# Point mutations in a minibinder against a KaiB domain

The starting design is an 86-residue minibinder that lays a strand and a helix against its target, a KaiB domain-containing protein from Chitinophagaceae. All structures and binding effects described here are predicted by computation, and none has been measured.

Target sequence: MSPLRFHIYIAGTGRQGRQFAALFEEACGAALPAGSFRIEIIDILREPARAEEYRVLATPTISRVSPAPERRTIGRISAEGAAAALQFLTDDLPNY

Starting design: MDEKYLELLKEYVEELGSEEDPEIRKLFEEFKKAMEKKDEKKLFEILKKLFPLILKEKGFNGPVDVIVVKDKNGKSYFFIVFYDIQ

The binder's second strand pairs with the target backbone, with Ile80 hydrogen bonding to target Leu57 and Thr59, and Phe82 to Thr59. On the same strand, Phe79 sits among nonpolar target side chains. The binder's first helix covers target Leu57 and reaches Arg55, Arg72 and Ile74, while its C-terminal loop lies beside target Arg76 and Ile77.

Each variant carries one binder mutation and is compared with the reference, the best design up to that point. The starting design is the first reference.

## 1. p.Ile67Tyr

Ile67, on the binder's first strand, only grazes target Ile44 and Leu45. With tyrosine here, computed binding is essentially unchanged, and the mutation is not kept. The ring brushes Leu45 alone. Binder Leu9 gains contact with target Leu57, and binder Leu55 with target Ile74, without evident benefit. Position 67 probably lies too far out for added bulk to help.

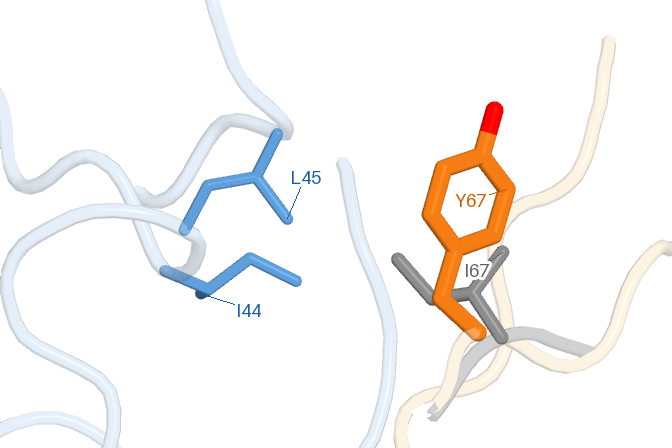
The p.Ile67Tyr site near target Ile44 and Leu45, with the old side chain in gray, the new one in orange and target residues in blue. Here and below, any dashes link polar atoms that lie close in one sampled model; the text counts only contacts that most of the models share.

## 2. p.Asp84Glu

Asp84, in the binder's C-terminal loop, forms a salt bridge with target Arg76, touches Ile77, and hydrogen bonds to Gln16 and the Ile77 backbone. The glutamate variant is predicted to bind better and becomes the reference. Glu84 preserves these interactions and also rests against Arg76, while binder Leu55 meets target Ile74. The extra methylene plausibly lets the side chain lie along the arginine while keeping the charges paired.

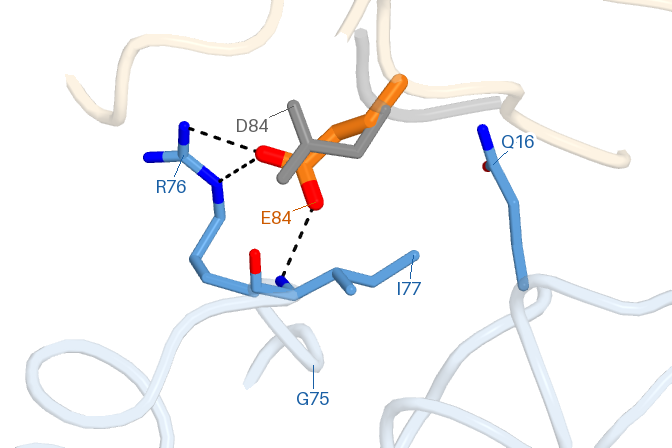
The p.Asp84Glu site with target Gln16, Gly75, Arg76 and Ile77.

## 3. p.Tyr83Leu

The neighbouring binder residue, Tyr83, makes only slight contact with target Gln16. Leucine ranks about level with it and is not adopted. Leu83 has no lasting contact with the target, which suggests that the ring is dispensable.

The contacts of the first helix also shift: binder Asp2 and Tyr5 approach target Glu52, and binder Glu11 loses its salt bridge to target Arg72. Here that shift carries no clear cost.

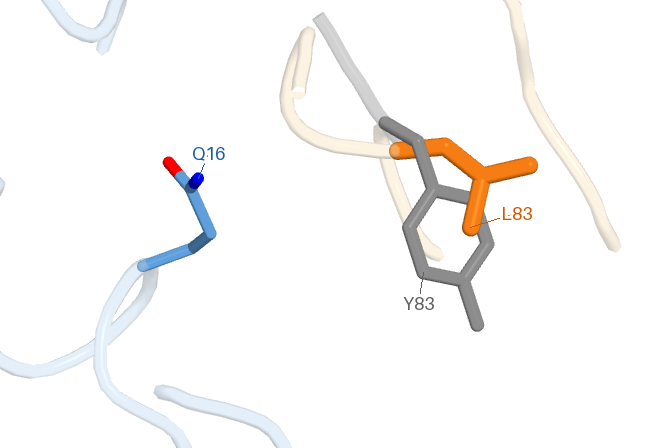
The p.Tyr83Leu site beside target Gln16.

## 4. p.Glu19Lys

Glu19 lies in a binder loop and makes no consistent contact with the target. Reversing its charge leaves predicted binding much as it was, so the reference stands. Lys19 also stays clear of the target, which probably explains why the charge matters little.

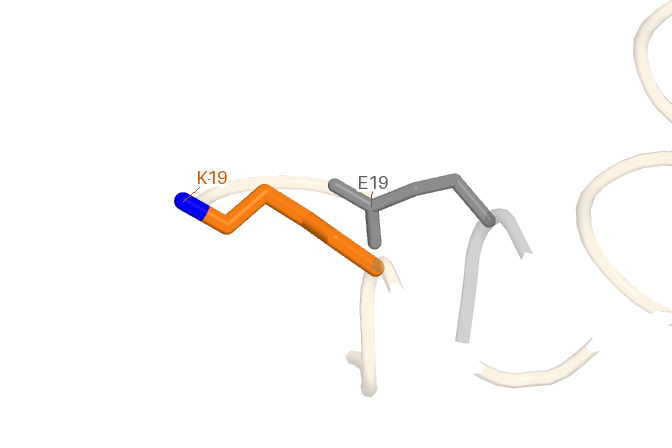
The p.Glu19Lys site, with no target residue near enough to show.

## 5. p.Leu8Ile

Leu8, on the binder's first helix, lies against target Arg55 and Leu57. By the model, the isoleucine variant is about as likely to bind, and it is not retained. Ile8 reaches the same residues, although binder Leu16 loses touch with target Ile74. Either isomer appears to supply enough nonpolar surface here.

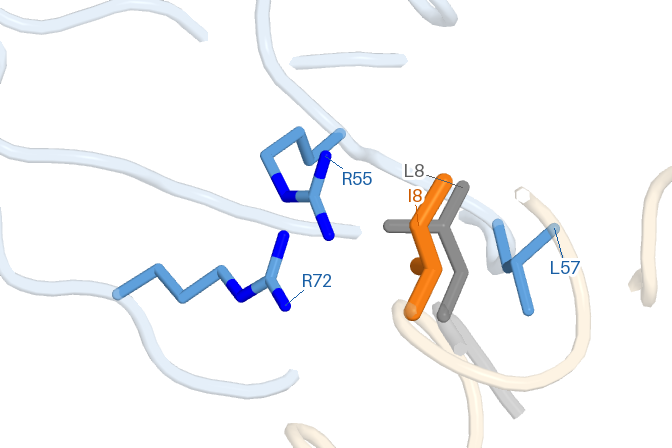
The p.Leu8Ile site with target Arg55, Leu57 and Arg72.

## 6. p.Lys4Glu

Near the binder's N-terminus, Lys4 rests against target Glu52. Glutamate produces no appreciable change in computed binding, and lysine stays. Glu4 brings a negative charge close to Glu52, and binder Phe60 parts from target Arg76. Water may screen the repulsion at this end of the helix.

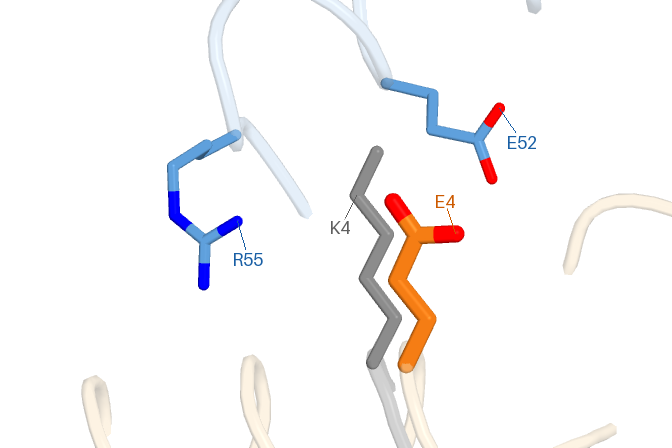
The p.Lys4Glu site with target Glu52 and Arg55.

## 7. p.Tyr12Val

Tyr12, on the binder's first helix, hydrogen bonds to the backbone of target Leu57 and contacts Leu57, Ala58 and Arg72. Valine is predicted to weaken binding and is discarded. Val12 touches only Leu57. Binder Glu11 and Glu15 both lose their salt bridges to target Arg72, and binder Leu16 leaves target Ile74. A short side chain with no polar group seems unable to hold the helix in place.

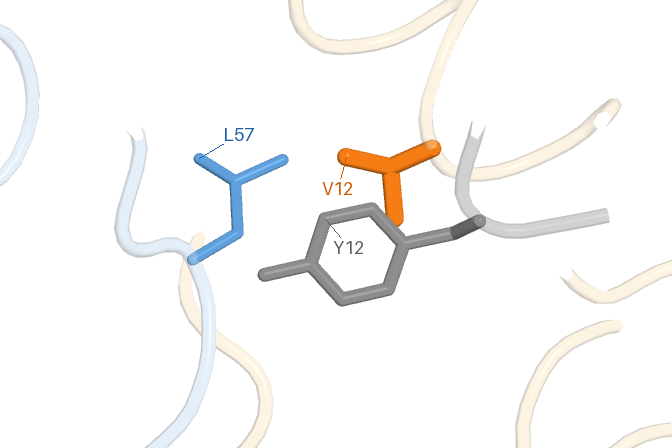
The p.Tyr12Val site with target Leu57, showing the old binder superimposed on the new pose.

## 8. p.Tyr12Arg

Arginine now replaces the same binder tyrosine, which spans target Leu57, Ala58 and Arg72. This variant ranks worse than the reference and is dropped. Arg12 still touches Leu57, but it lacks the backbone hydrogen bond and places a positive charge near target Arg55 and Arg72. Repulsion may contribute, although uncharged valine loses the same neighbouring contacts, so the absence of tyrosine could be sufficient.

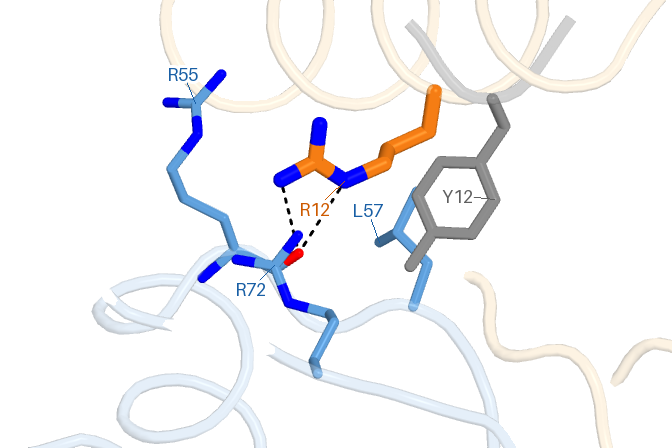
The p.Tyr12Arg site with target Arg55, Leu57 and Arg72, showing the old binder superimposed on the new pose.

## 9. p.Tyr12Phe

Phenylalanine keeps the ring of binder Tyr12, the residue bonded to the target Leu57 backbone, and removes its hydroxyl. Computed binding goes down, and tyrosine remains. Phe12 contacts only Leu57, and the helix again loses its salt bridges to target Arg72 and its contact with Ile74. All three replacements lack the hydrogen bond, suggesting that the hydroxyl anchors the helix in a way that bulk alone cannot.

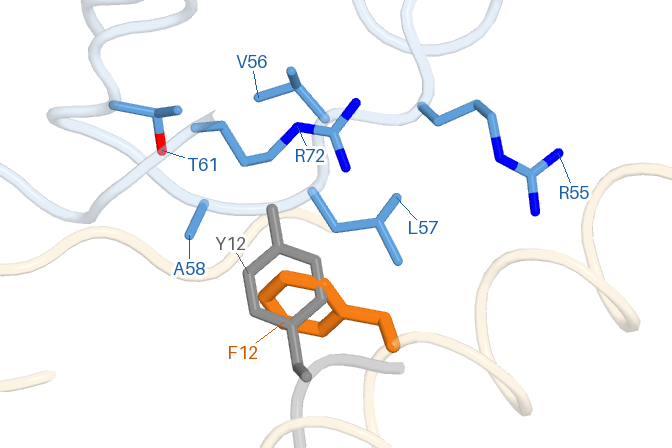
The p.Tyr12Phe site with target Arg55, Leu57, Ala58 and Arg72 among the surrounding residues.

## 10. p.Lys58Ala

Lys58, in a binder loop, hydrogen bonds through its backbone to target Arg76. The model rates the alanine variant less likely to bind, so it is set aside. Ala58 holds no stable target contact, and binder Tyr12 separates from target Ala58 and Arg72. Alanine has the same backbone groups, so the effect is presumably indirect, perhaps through the position of the loop.

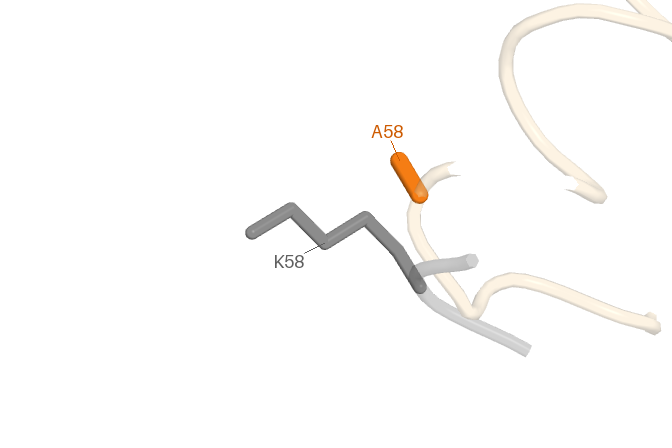
The p.Lys58Ala site, with the old binder superimposed on the new pose and no target residue close enough to show.

## 11. p.Asp71Asn

Asp71, on the binder's first strand, just reaches target Pro48. With asparagine the design is predicted to bind worse, and the reference is unchanged. Asn71 lightly touches Pro48 and Ala49, which does not explain the result. Farther away, binder Tyr12 loses its hydrogen bond to target Leu57, so the aspartate may help maintain the binder's overall geometry.

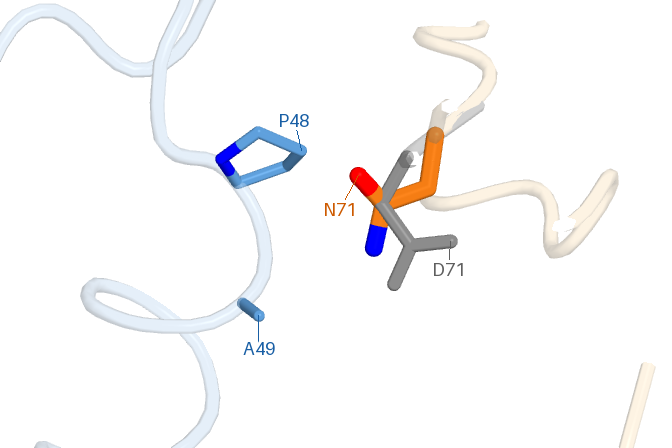
The p.Asp71Asn site with target Pro48 and Ala49.

## 12. p.Phe79Val

Phe79, on the binder's second strand, nestles among target Ile44, Pro48, Ala51 and Leu57. Computed binding falls sharply with valine, and the mutation is rejected. The complex can no longer be modelled with confidence, so no new contacts can be assigned. Valine is probably too short to fill this hydrophobic pocket, which appears to be a main anchor.

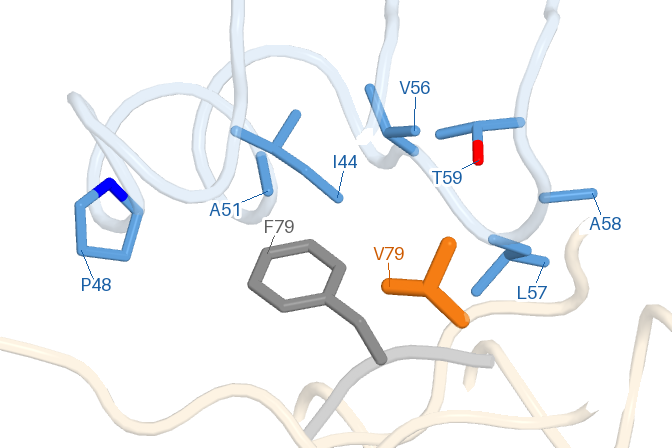
The p.Phe79Val site with target Ile44, Pro48, Ala51 and Leu57 among the surrounding residues.

## 13. p.Tyr83Thr

Threonine replaces binder Tyr83, the loop residue that skims target Gln16. The variant ranks worse and is not carried forward. Thr83 skims Gln16 too, so the local contacts offer no explanation. The first helix shifts much as it does with the tolerated leucine, though binder Leu16 also leaves target Ile74. A small, β-branched residue may support this loop less well than a larger, more hydrophobic one.

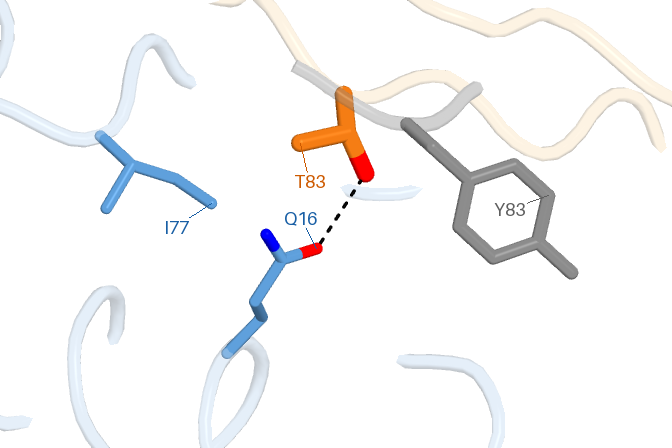
The p.Tyr83Thr site with target Gln16 and Ile77.

## 14. p.Phe79Tyr

This mutation adds a hydroxyl to binder Phe79, in the pocket formed by target Ile44, Pro48, Ala51 and Leu57. Predicted binding holds roughly steady, and phenylalanine is kept. Tyr79 retains the pocket contacts and adds hydrogen bonds to the backbone of target Pro48 and Glu52. These may only repay the cost of taking the hydroxyl out of water. Together with the valine result, this suggests that the large ring is what matters.

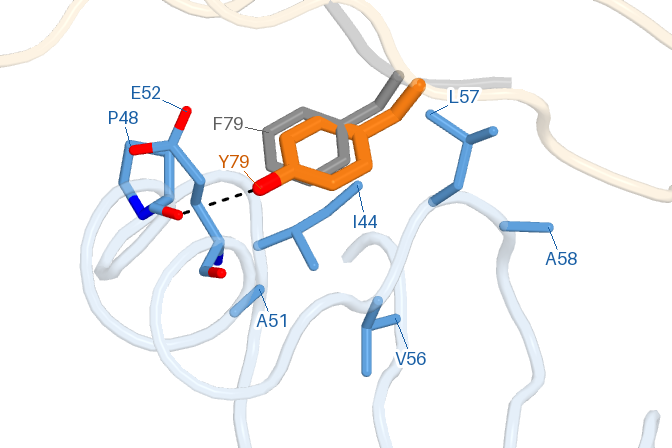
The p.Phe79Tyr site with target Ile44, Pro48, Ala51, Glu52 and Leu57 among the surrounding residues.

## 15. p.Leu16Arg

Leu16, on the binder's first helix, leans against target Ile74. Arginine lowers computed binding and is not adopted. Arg16 finds no steady partner, and binder Tyr12 loses its hydrogen bond to target Leu57. A positive side chain is probably a poor match for a surface that combines nonpolar Ile74 with positive Arg72.

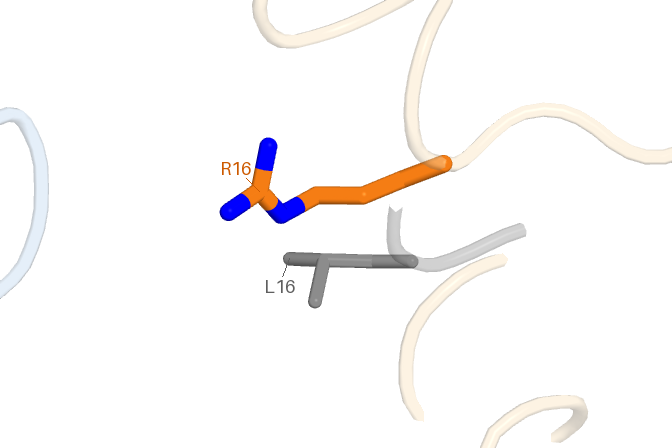
The p.Leu16Arg site, with the old binder superimposed on the new pose and no target residue close enough to show.

## 16. p.Glu15Gln

Binder Glu15, on the same helix, forms a salt bridge with target Arg72. The glutamine variant is less likely to bind, by the model, and glutamate stays. Gln15 does not engage the target consistently, and binder Glu11 and Tyr12 also release Arg72. Because the two side chains are nearly the same size, the lost charge is the likely cause.

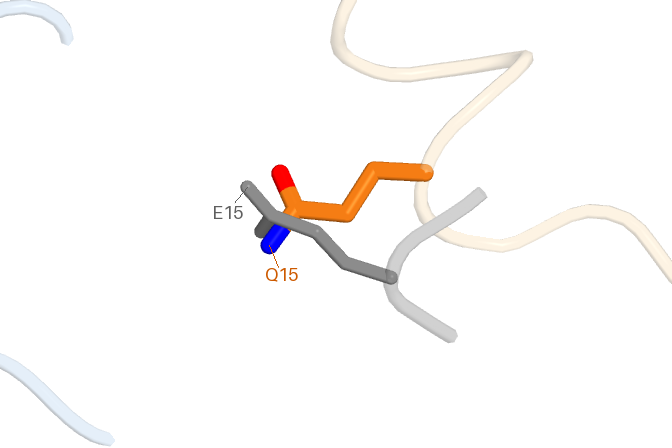
The p.Glu15Gln site, with the old binder superimposed on the new pose and no target residue close enough to show.

## 17. p.Leu16Phe

Phenylalanine replaces binder Leu16, which contacts target Ile74. The mutation is predicted to strengthen binding, and this variant becomes the reference. Phe16 lies against target Arg72 and Thr73 instead. Its broad ring plausibly covers this strand better than leucine and, unlike arginine, brings no competing charge. The gain comes despite losing the salt bridge from binder Glu11 to target Arg72, along with contacts from binder Tyr12 to target Ala58 and binder Ile80 to target Leu57.

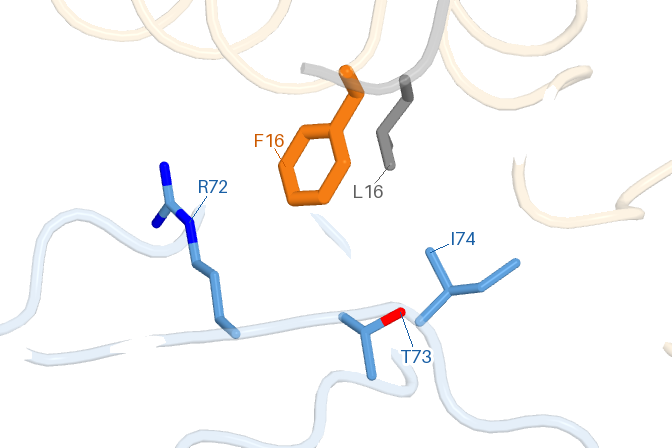
The p.Leu16Phe site with target Arg72, Thr73 and Ile74.

## The resulting design

The best design combines p.Asp84Glu and p.Leu16Phe. It ranks far better than the starting design, and its interface is predicted with confidence.

Final sequence: MDEKYLELLKEYVEEFGSEEDPEIRKLFEEFKKAMEKKDEKKLFEILKKLFPLILKEKGFNGPVDVIVVKDKNGKSYFFIVFYEIQ

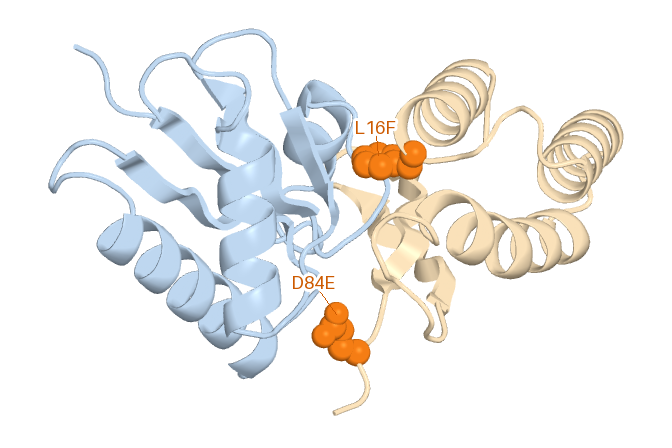
The whole final complex, with the target in pale blue, the binder in pale orange and the side chains that differ from the start as orange spheres.

## What the target asks of a binder

The predictions favor an aromatic ring at binder position 79, either phenylalanine or tyrosine, to fill the pocket of target Ile44, Pro48, Ala51 and Leu57. Beside it, binder Ile80 and Phe82 pair with the target backbone in both the starting and final models, although neither is tested by mutation.

On the first helix, the preferred residues are tyrosine at 12 to bond with the target Leu57 backbone, glutamate at 15 to pair with target Arg72, and phenylalanine at 16 to cover target Arg72 and Thr73. At position 84, glutamate suits target Arg76 better than aspartate. Binder positions 4, 8, 19 and 67 tolerate the replacements tried.

The predictions disfavor shrinking position 79 to valine above all, followed by removing the Tyr12 hydroxyl, neutralizing Glu15, or placing arginine at 12 or 16 near the target's own arginines. Alanine at 58, asparagine at 71 and threonine at 83 also lower computed binding, so a side chain with little direct target contact is not necessarily free to change.